# Changing a nanobody against DNA transformation protein

Target, DNA transformation protein: MPAIKAFLEHVLEKLTSLGPVTGRSMFGGFGVFHDEEMFGLISNDVLYLKADDSNREDYLSRGSSQYKPMPYFRVPDDVFENSEDLSRWAQKSVAIAHAPPKKKK

Starting nanobody binder, numbered sequentially: QVQLQESGGGLVQPGGSLRLSCAASGFTFPVYASSWVRQAPGEGREWVSFIFTRTDETYYADSVKGRFTIARDNVKNTLYLLMDSLKSDDTAVYYCAKAAYSKYDPGEEYWGQGTQVTVSS

In silico complex, binder last:
Amino acid sequence: MPAIKAFLEHVLEKLTSLGPVTGRSMFGGFGVFHDEEMFGLISNDVLYLKADDSNREDYLSRGSSQYKPMPYFRVPDDVFENSEDLSRWAQKSVAIAHAPPKKKK
Amino acid sequence: QVQLQESGGGLVQPGGSLRLSCAASGFTFPVYASSWVRQAPGEGREWVSFIFTRTDETYYADSVKGRFTIARDNVKNTLYLLMDSLKSDDTAVYYCAKAAYSKYDPGEEYWGQGTQVTVSS
Repeated sequence: MPAIKAFLEHVLEKLTSLGPVTGRSMFGGFGVFHDEEMFGLISNDVLYLKADDSNREDYLSRGSSQYKPMPYFRVPDDVFENSEDLSRWAQKSVAIAHAPPKKKK
Repeated sequence: QVQLQESGGGLVQPGGSLRLSCAASGFTFPVYASSWVRQAPGEGREWVSFIFTRTDETYYADSVKGRFTIARDNVKNTLYLLMDSLKSDDTAVYYCAKAAYSKYDPGEEYWGQGTQVTVSS
């Protein structure tokens, strides 16, 4: 039986406005996907969202930690609790996740 | 029955190289992510490297970046960790982990038994 995922379901409920958002078990937590692109990560009941140069400072200015080694940053508590703010931040992460892939390393 | 079998560990001198392998069998649903994780004596687990199946996007811990390479062979269904320039700090048990879809959401994680890497003079 997969682990019970109350926080995952809570996150998915808050993000229903983004469209087809699902969670998948990953590395001791959950990956959060829009369509087939991973834009978020849940570890120890903390939501992290994908960032790049365009939005990293939004997180860093709030003191958010990175889920190393991946480019996912902790959502500030005030953002997480405000559904409009959370959706806005998450939509940017979804766009980043759907951007054309960079060349393989 | 899903099985992950690590191999390729051993004793090596500092500056040496090893290639770890993780042979996978028994998956009936697609794997979407694979990882190498290590645990040194008396320490917690450290995520060493990740690879995502759809994009082949890879990530490395800062402690191994530039020295280790994760790769996979889809024909042999085998995940690799190529380790170069090994240091005593790399001494650990290395585990292969894979996340896959399953009959029930949100899928499952599978772990191998681990292979010991010892870097010592």

All structures and outcomes described here are predictions from a structural model, and none has been measured.

## Step 1: phenylalanine 29 to glycine, tyrosine 104 to glycine

Neither Phe29 in the binder's CDR1 loop nor Tyr104 in CDR3 steadily touches the target. What does removing both rings do?

Prediction: The design stays about level, and neither change is kept. The glycines make no lasting contacts either.

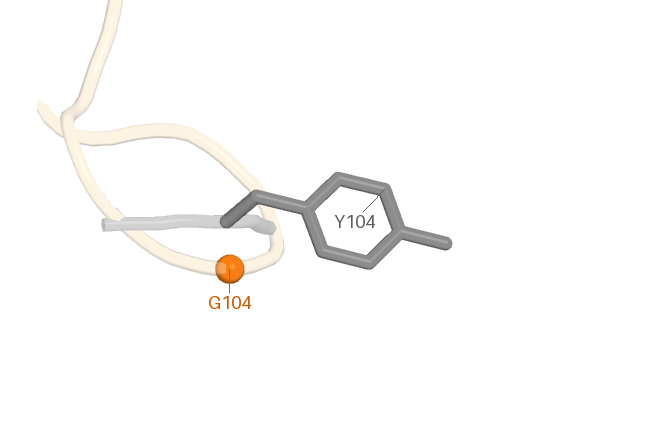
Tyrosine 104 to glycine, with no target residue nearby; close-ups show old side chains gray, new ones orange and target residues blue. The close-ups each come from a single predicted structure, whose polar contacts are dashed; the description keeps to bonds found in a majority of the models.

## Step 2: tyrosine 32 to isoleucine, proline 106 to asparagine

Tyr32 in CDR1 touches target Arg24 and Met26, Pro106 in CDR3 touches target Arg24 and Phe30, and both hydrogen-bond to target Ser25's backbone. Can they be replaced?

Prediction: The result is much the same, so the starting design stays. Ile32 meets target Met26 and Phe33, while Asn106 only grazes Arg24. A new salt bridge from binder Asp105 to target Arg24 may offset the lost bonds.

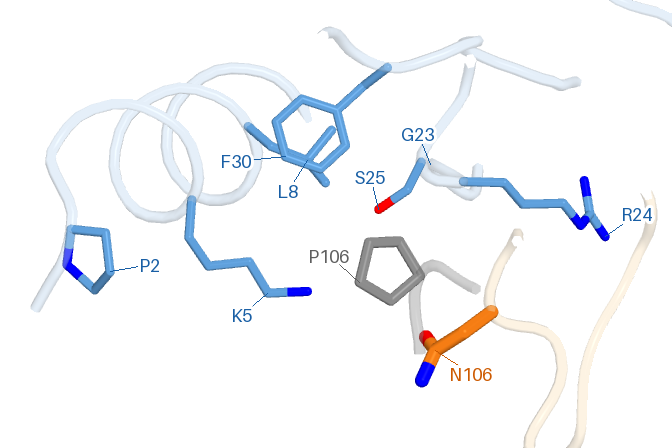
Proline 106 to asparagine, near target Arg24, Ser25 and Phe30.

## Step 3: aspartate 105 to isoleucine, glycine 107 to arginine

In CDR3, Asp105 brushes target Lys5, and Gly107's backbone hydrogen-bonds to target Ser25. How do larger residues fare?

Prediction: The variant falls far behind, with no reliable placement on the target. Arginine may crowd the loop, though either change could be responsible.

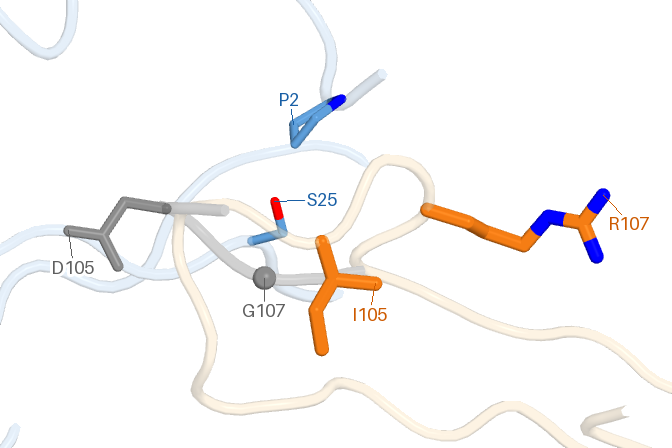
Aspartate 105 to isoleucine and glycine 107 to arginine, overlaid on the earlier pose by target Pro2 and Ser25.

## Step 4: alanine 33 to isoleucine

Ala33 in CDR1 rests against target Phe27. What does more hydrophobic bulk do?

Prediction: It makes little difference and is not kept. Ile33 also reaches target Met26, but binder Tyr32 loses that contact, suggesting an even trade.

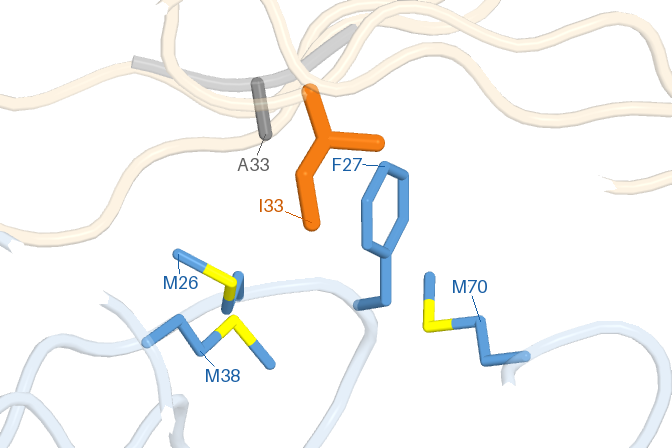
Alanine 33 to isoleucine, beside target Met26 and Phe27.

## Step 5: threonine 55 to tyrosine, glutamate 109 to phenylalanine

Thr55 in CDR2 has no steady partner. Glu109 in CDR3 touches target Met26 and Phe27 and hydrogen-bonds to the backbone of Phe27 and Gly28. What if both become aromatic?

Prediction: The modelled interaction gets much weaker, and no dependable pose emerges. Phenylalanine cannot make glutamate's hydrogen bonds, a plausible cause that this pair does not isolate.

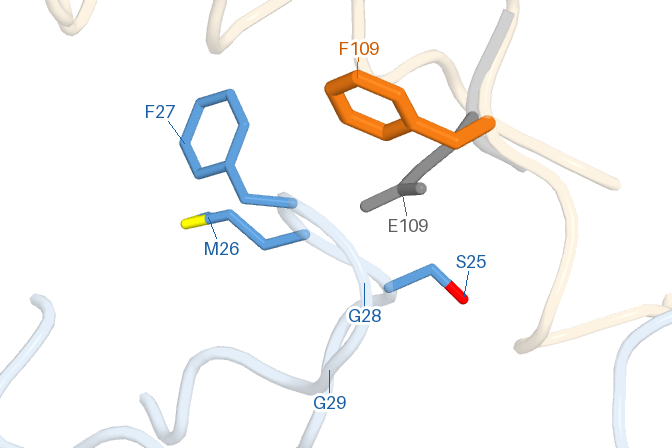
Glutamate 109 to phenylalanine, overlaid on the earlier pose by target Phe27 and Gly28.

## Step 6: proline 106 to threonine

Binder Pro106 lies against target Arg24 and Phe30 and pairs its backbone with Ser25's. What happens when it changes alone?

Prediction: Threonine comes out ahead, giving the best design so far. It retains the contact with target Phe30 and the backbone pairing, and adds another hydrogen bond to Ser25. Removing proline's ring frees a backbone NH, which may explain the gain, although asparagine makes no such bonds in step 2.

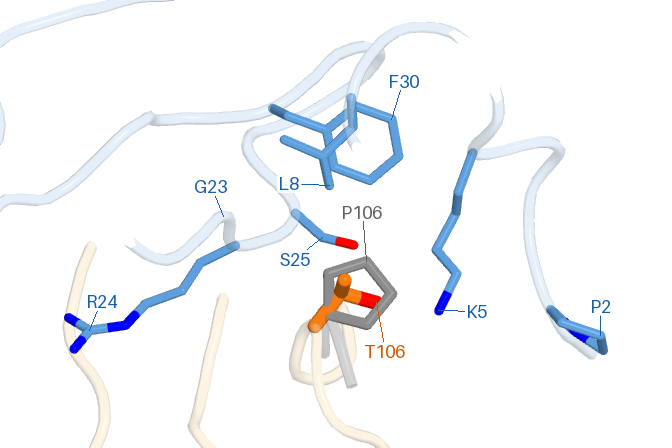
Proline 106 to threonine, near target Ser25 and Phe30.

## Step 7: alanine 100 to valine

Ala100 in CDR3 makes no sustained target contact. Does its size matter?

Prediction: Valine comes out behind the best design so far. It finds no target partner either, and although binder Trp47 gains contact with target Phe27, the contacts do not explain the decline.

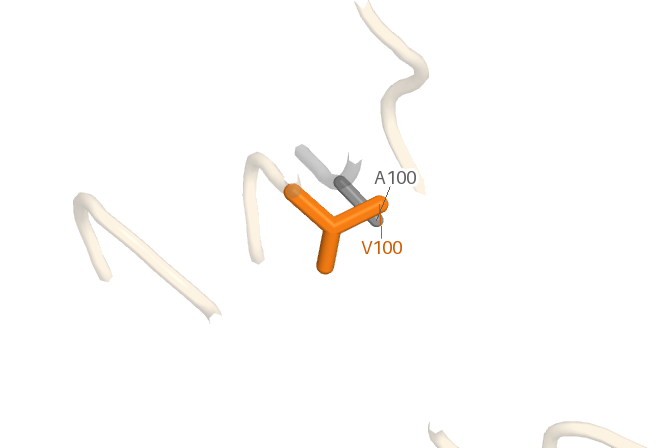
Alanine 100 to valine, with no target residue close enough to draw.

## Step 8: tyrosine 32 to phenylalanine, arginine 54 to tryptophan

Binder Tyr32 hydrogen-bonds to target Ser25, and Arg54 in CDR2 forms a salt bridge with target Glu37. How do less polar residues compare?

Prediction: They finish far behind, without a trustworthy pose. Losing both the hydroxyl and the positive charge probably removes two anchors.

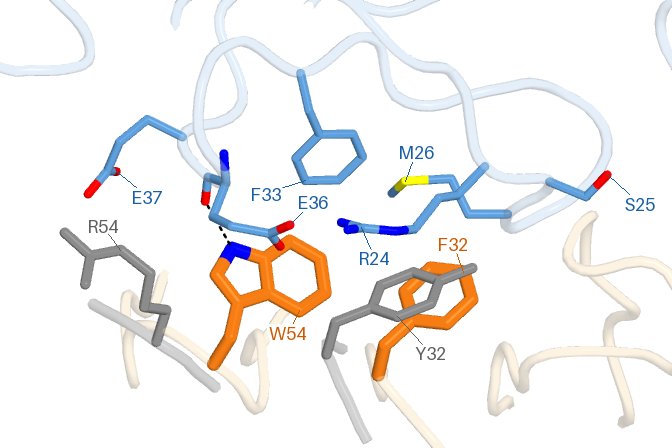
Tyrosine 32 to phenylalanine and arginine 54 to tryptophan, near target Ser25 and Glu37.

## Step 9: tyrosine 32 to phenylalanine

Binder Tyr32 sits against target Arg24 and Met26 while bonding to Ser25. What if only its hydroxyl goes?

Prediction: The modelled interaction gets weaker. Phe32 touches target Arg24, Met26 and Phe33 but lacks the hydrogen bond, suggesting that the hydroxyl contributes. The larger drop in step 8 points to a role for binder Arg54 too.

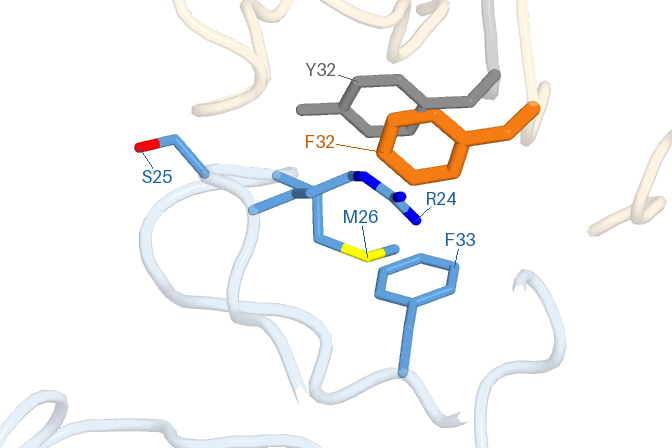
Tyrosine 32 to phenylalanine, among target Arg24, Ser25, Met26 and Phe33.

## Step 10: alanine 33 to isoleucine, tyrosine 104 to glycine

Binder Ala33 now touches target Met26 and Phe27, while binder Tyr104 still has no steady partner. How do these changes combine?

Prediction: Together they come out behind. Ile33 keeps alanine's partners, but binder Tyr32 and Phe52 lose target Met26, and binder Ser35 loses target Phe27. New contacts elsewhere apparently fail to compensate, and neither change can be singled out.

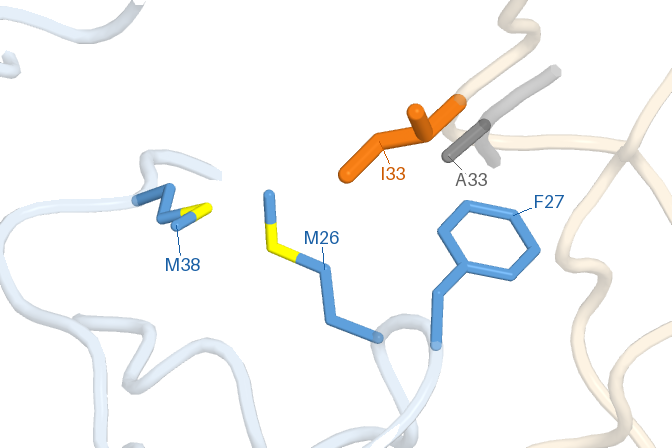
Alanine 33 to isoleucine, by target Met26, Phe27 and Met38.

## Step 11: tyrosine 32 to leucine

Can leucine stand in for binder Tyr32 against target Arg24, Ser25 and Met26?

Prediction: It trails the best design so far. Leu32 touches only target Met26, and binder Tyr101 loses its hydrogen bond to target Arg24. Lost polar contacts probably matter; isoleucine's level result in step 2 comes with a second change and a new salt bridge.

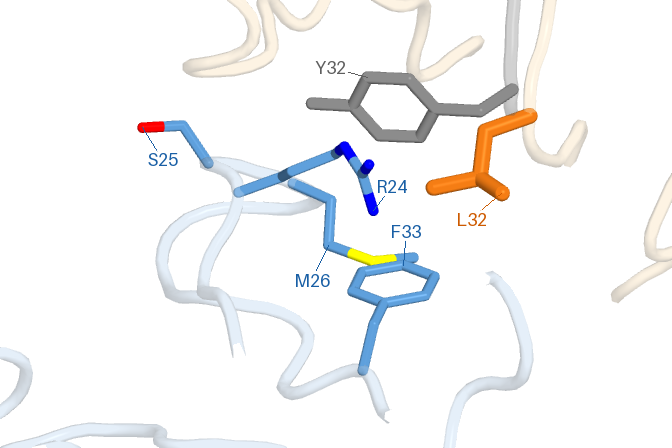
Tyrosine 32 to leucine, beside target Arg24, Ser25 and Met26.

## Step 12: tyrosine 101 to tryptophan, glutamate 109 to histidine

In CDR3, Tyr101 hydrogen-bonds to target Arg24, and Glu109 to target Phe27's backbone. What follows from replacing both?

Prediction: The design drops far behind, and its position on the target is uncertain. As in step 5, losing the carboxylate is a likely but unisolated cause.

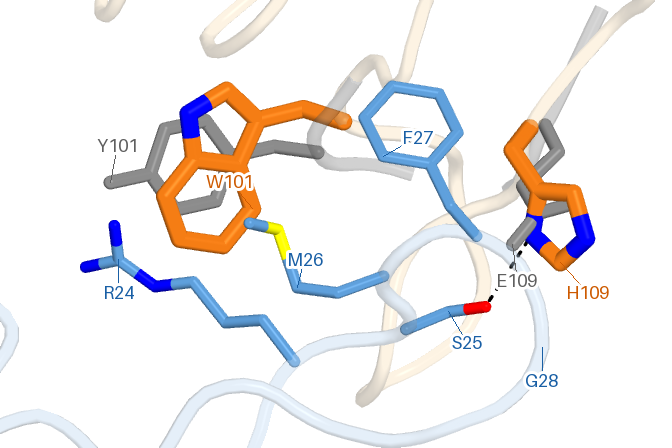
Tyrosine 101 to tryptophan and glutamate 109 to histidine, along target Arg24 to Gly28.

## Step 13: alanine 33 to valine, phenylalanine 52 to tyrosine

Binder Ala33 contacts target Met26 and Phe27, and Phe52 in CDR2 contacts target Met26 and Met38. What do small additions bring?

Prediction: The modelled interaction weakens. Val33 keeps the same partners, while Tyr52 touches target Met38 and Met70 and hydrogen-bonds to target Tyr72. Binder positions 32 and 52 both lose target Met26, which may outweigh the new bond.

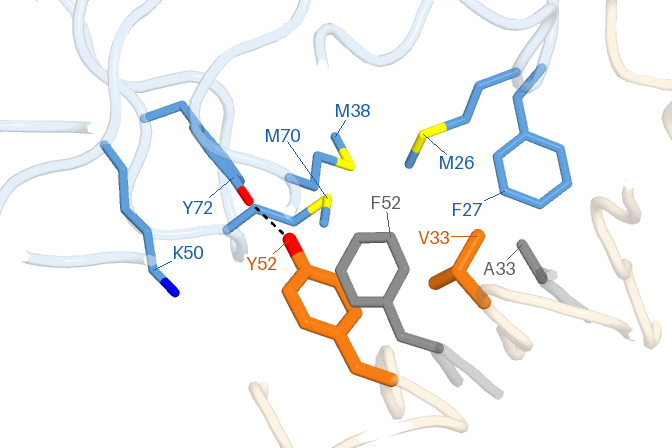
Alanine 33 to valine and phenylalanine 52 to tyrosine, near target Met26, Met38 and Tyr72.

## Step 14: phenylalanine 50 to tryptophan, phenylalanine 52 to threonine

In CDR2, Phe50 covers target Phe27 and Met70, and Phe52 covers target Met26 and Met38. What if one grows and the other shrinks?

Prediction: This pair lands far behind, with no convincing pose. The two phenylalanines probably fit this hydrophobic patch in a way their replacements cannot.

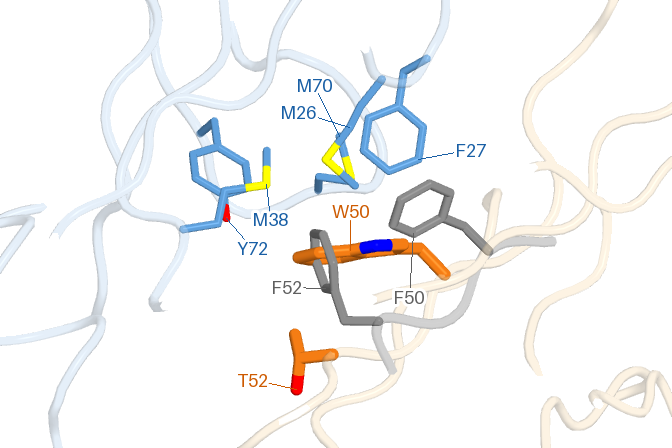
Phenylalanine 50 to tryptophan and phenylalanine 52 to threonine, by target Phe27, Met38 and Met70.

## Step 15: alanine 99 to histidine, glutamate 109 to aspartate

Both CDR3 residues touch target Phe27, and binder Glu109 also bonds to its backbone. How do a ring and a shorter acid fare?

Prediction: The modelled interaction gets much stronger, and both changes join Thr106 in the best design so far. His99 touches target Phe27, while Asp109 touches target Met26 and bonds to the backbone of Phe27 and Gly28. The binder shifts, and its Tyr32 trades the bond to target Ser25 for bonds to Glu37 and Met38's backbone. This reseating may explain the gain, which cannot be assigned to either change alone.

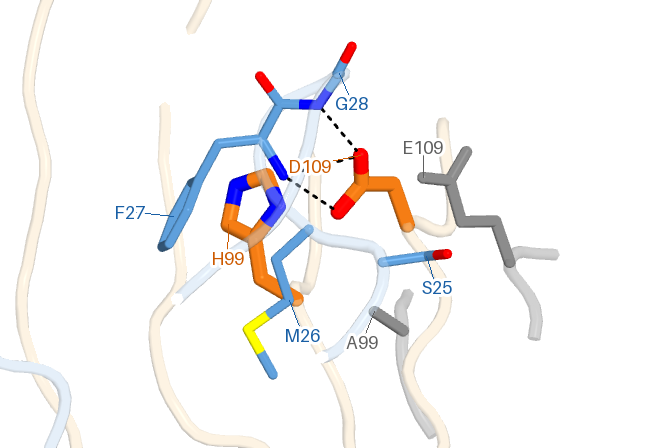
Alanine 99 to histidine and glutamate 109 to aspartate, beside target Met26, Phe27 and Gly28.

## Step 16: phenylalanine 29 to glycine, proline 30 to lysine

Neither CDR1 residue holds a steady target contact. What does changing both do?

Prediction: The variant comes out ahead, and both changes are kept. Lys30 forms a salt bridge with target Glu36, while Gly29 has no regular partner. The charge pairing probably helps, though added loop flexibility could contribute.

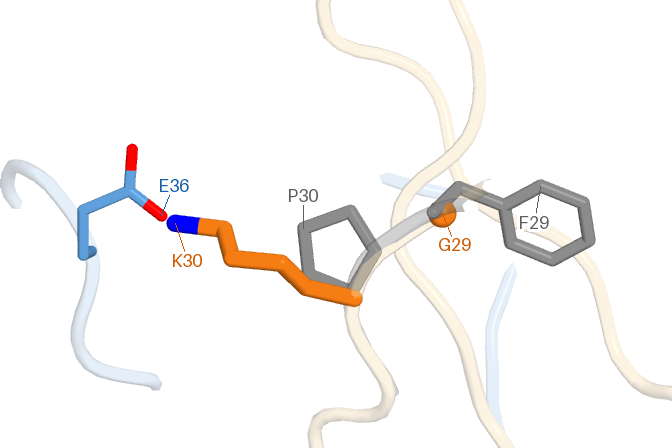
Phenylalanine 29 to glycine and proline 30 to lysine, near target Glu36.

## What does this target want from a binder?

The best design overall carries Gly29, Lys30, His99, Thr106 and Asp109, and is far ahead of the start in the prediction: QVQLQESGGGLVQPGGSLRLSCAASGFTGKVYASSWVRQAPGEGREWVSFIFTRTDETYYADSVKGRFTIARDNVKNTLYLLMDSLKSDDTAVYYCAKHAYSKYDTGEDYWGQGTQVTVSS

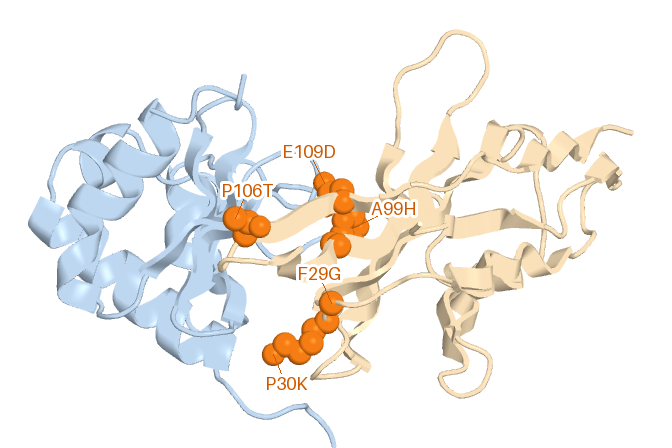
The final complex, with the target pale blue, the binder pale orange and changed side chains as orange spheres.

The predictions favor aromatic binder residues (Trp47, Phe50, Phe52 and Tyr59) over the hydrophobic patch formed by target Phe27, Pro69, Met70 and Pro71. They also favor an acid at binder position 109 facing the target backbone at Phe27 and Gly28, best as aspartate paired with His99.

Around that core, they favor a hydrogen-bonding tyrosine at binder position 32, threonine at 106, and positive charges at 30 and 54 opposite target Glu36 and Glu37. Extra bulk at binder positions 33 and 100 brings no predicted benefit. Combinations that remove the binder's acid at 109, Arg54, Gly107 or both CDR2 phenylalanines fare worst and are the ones to avoid.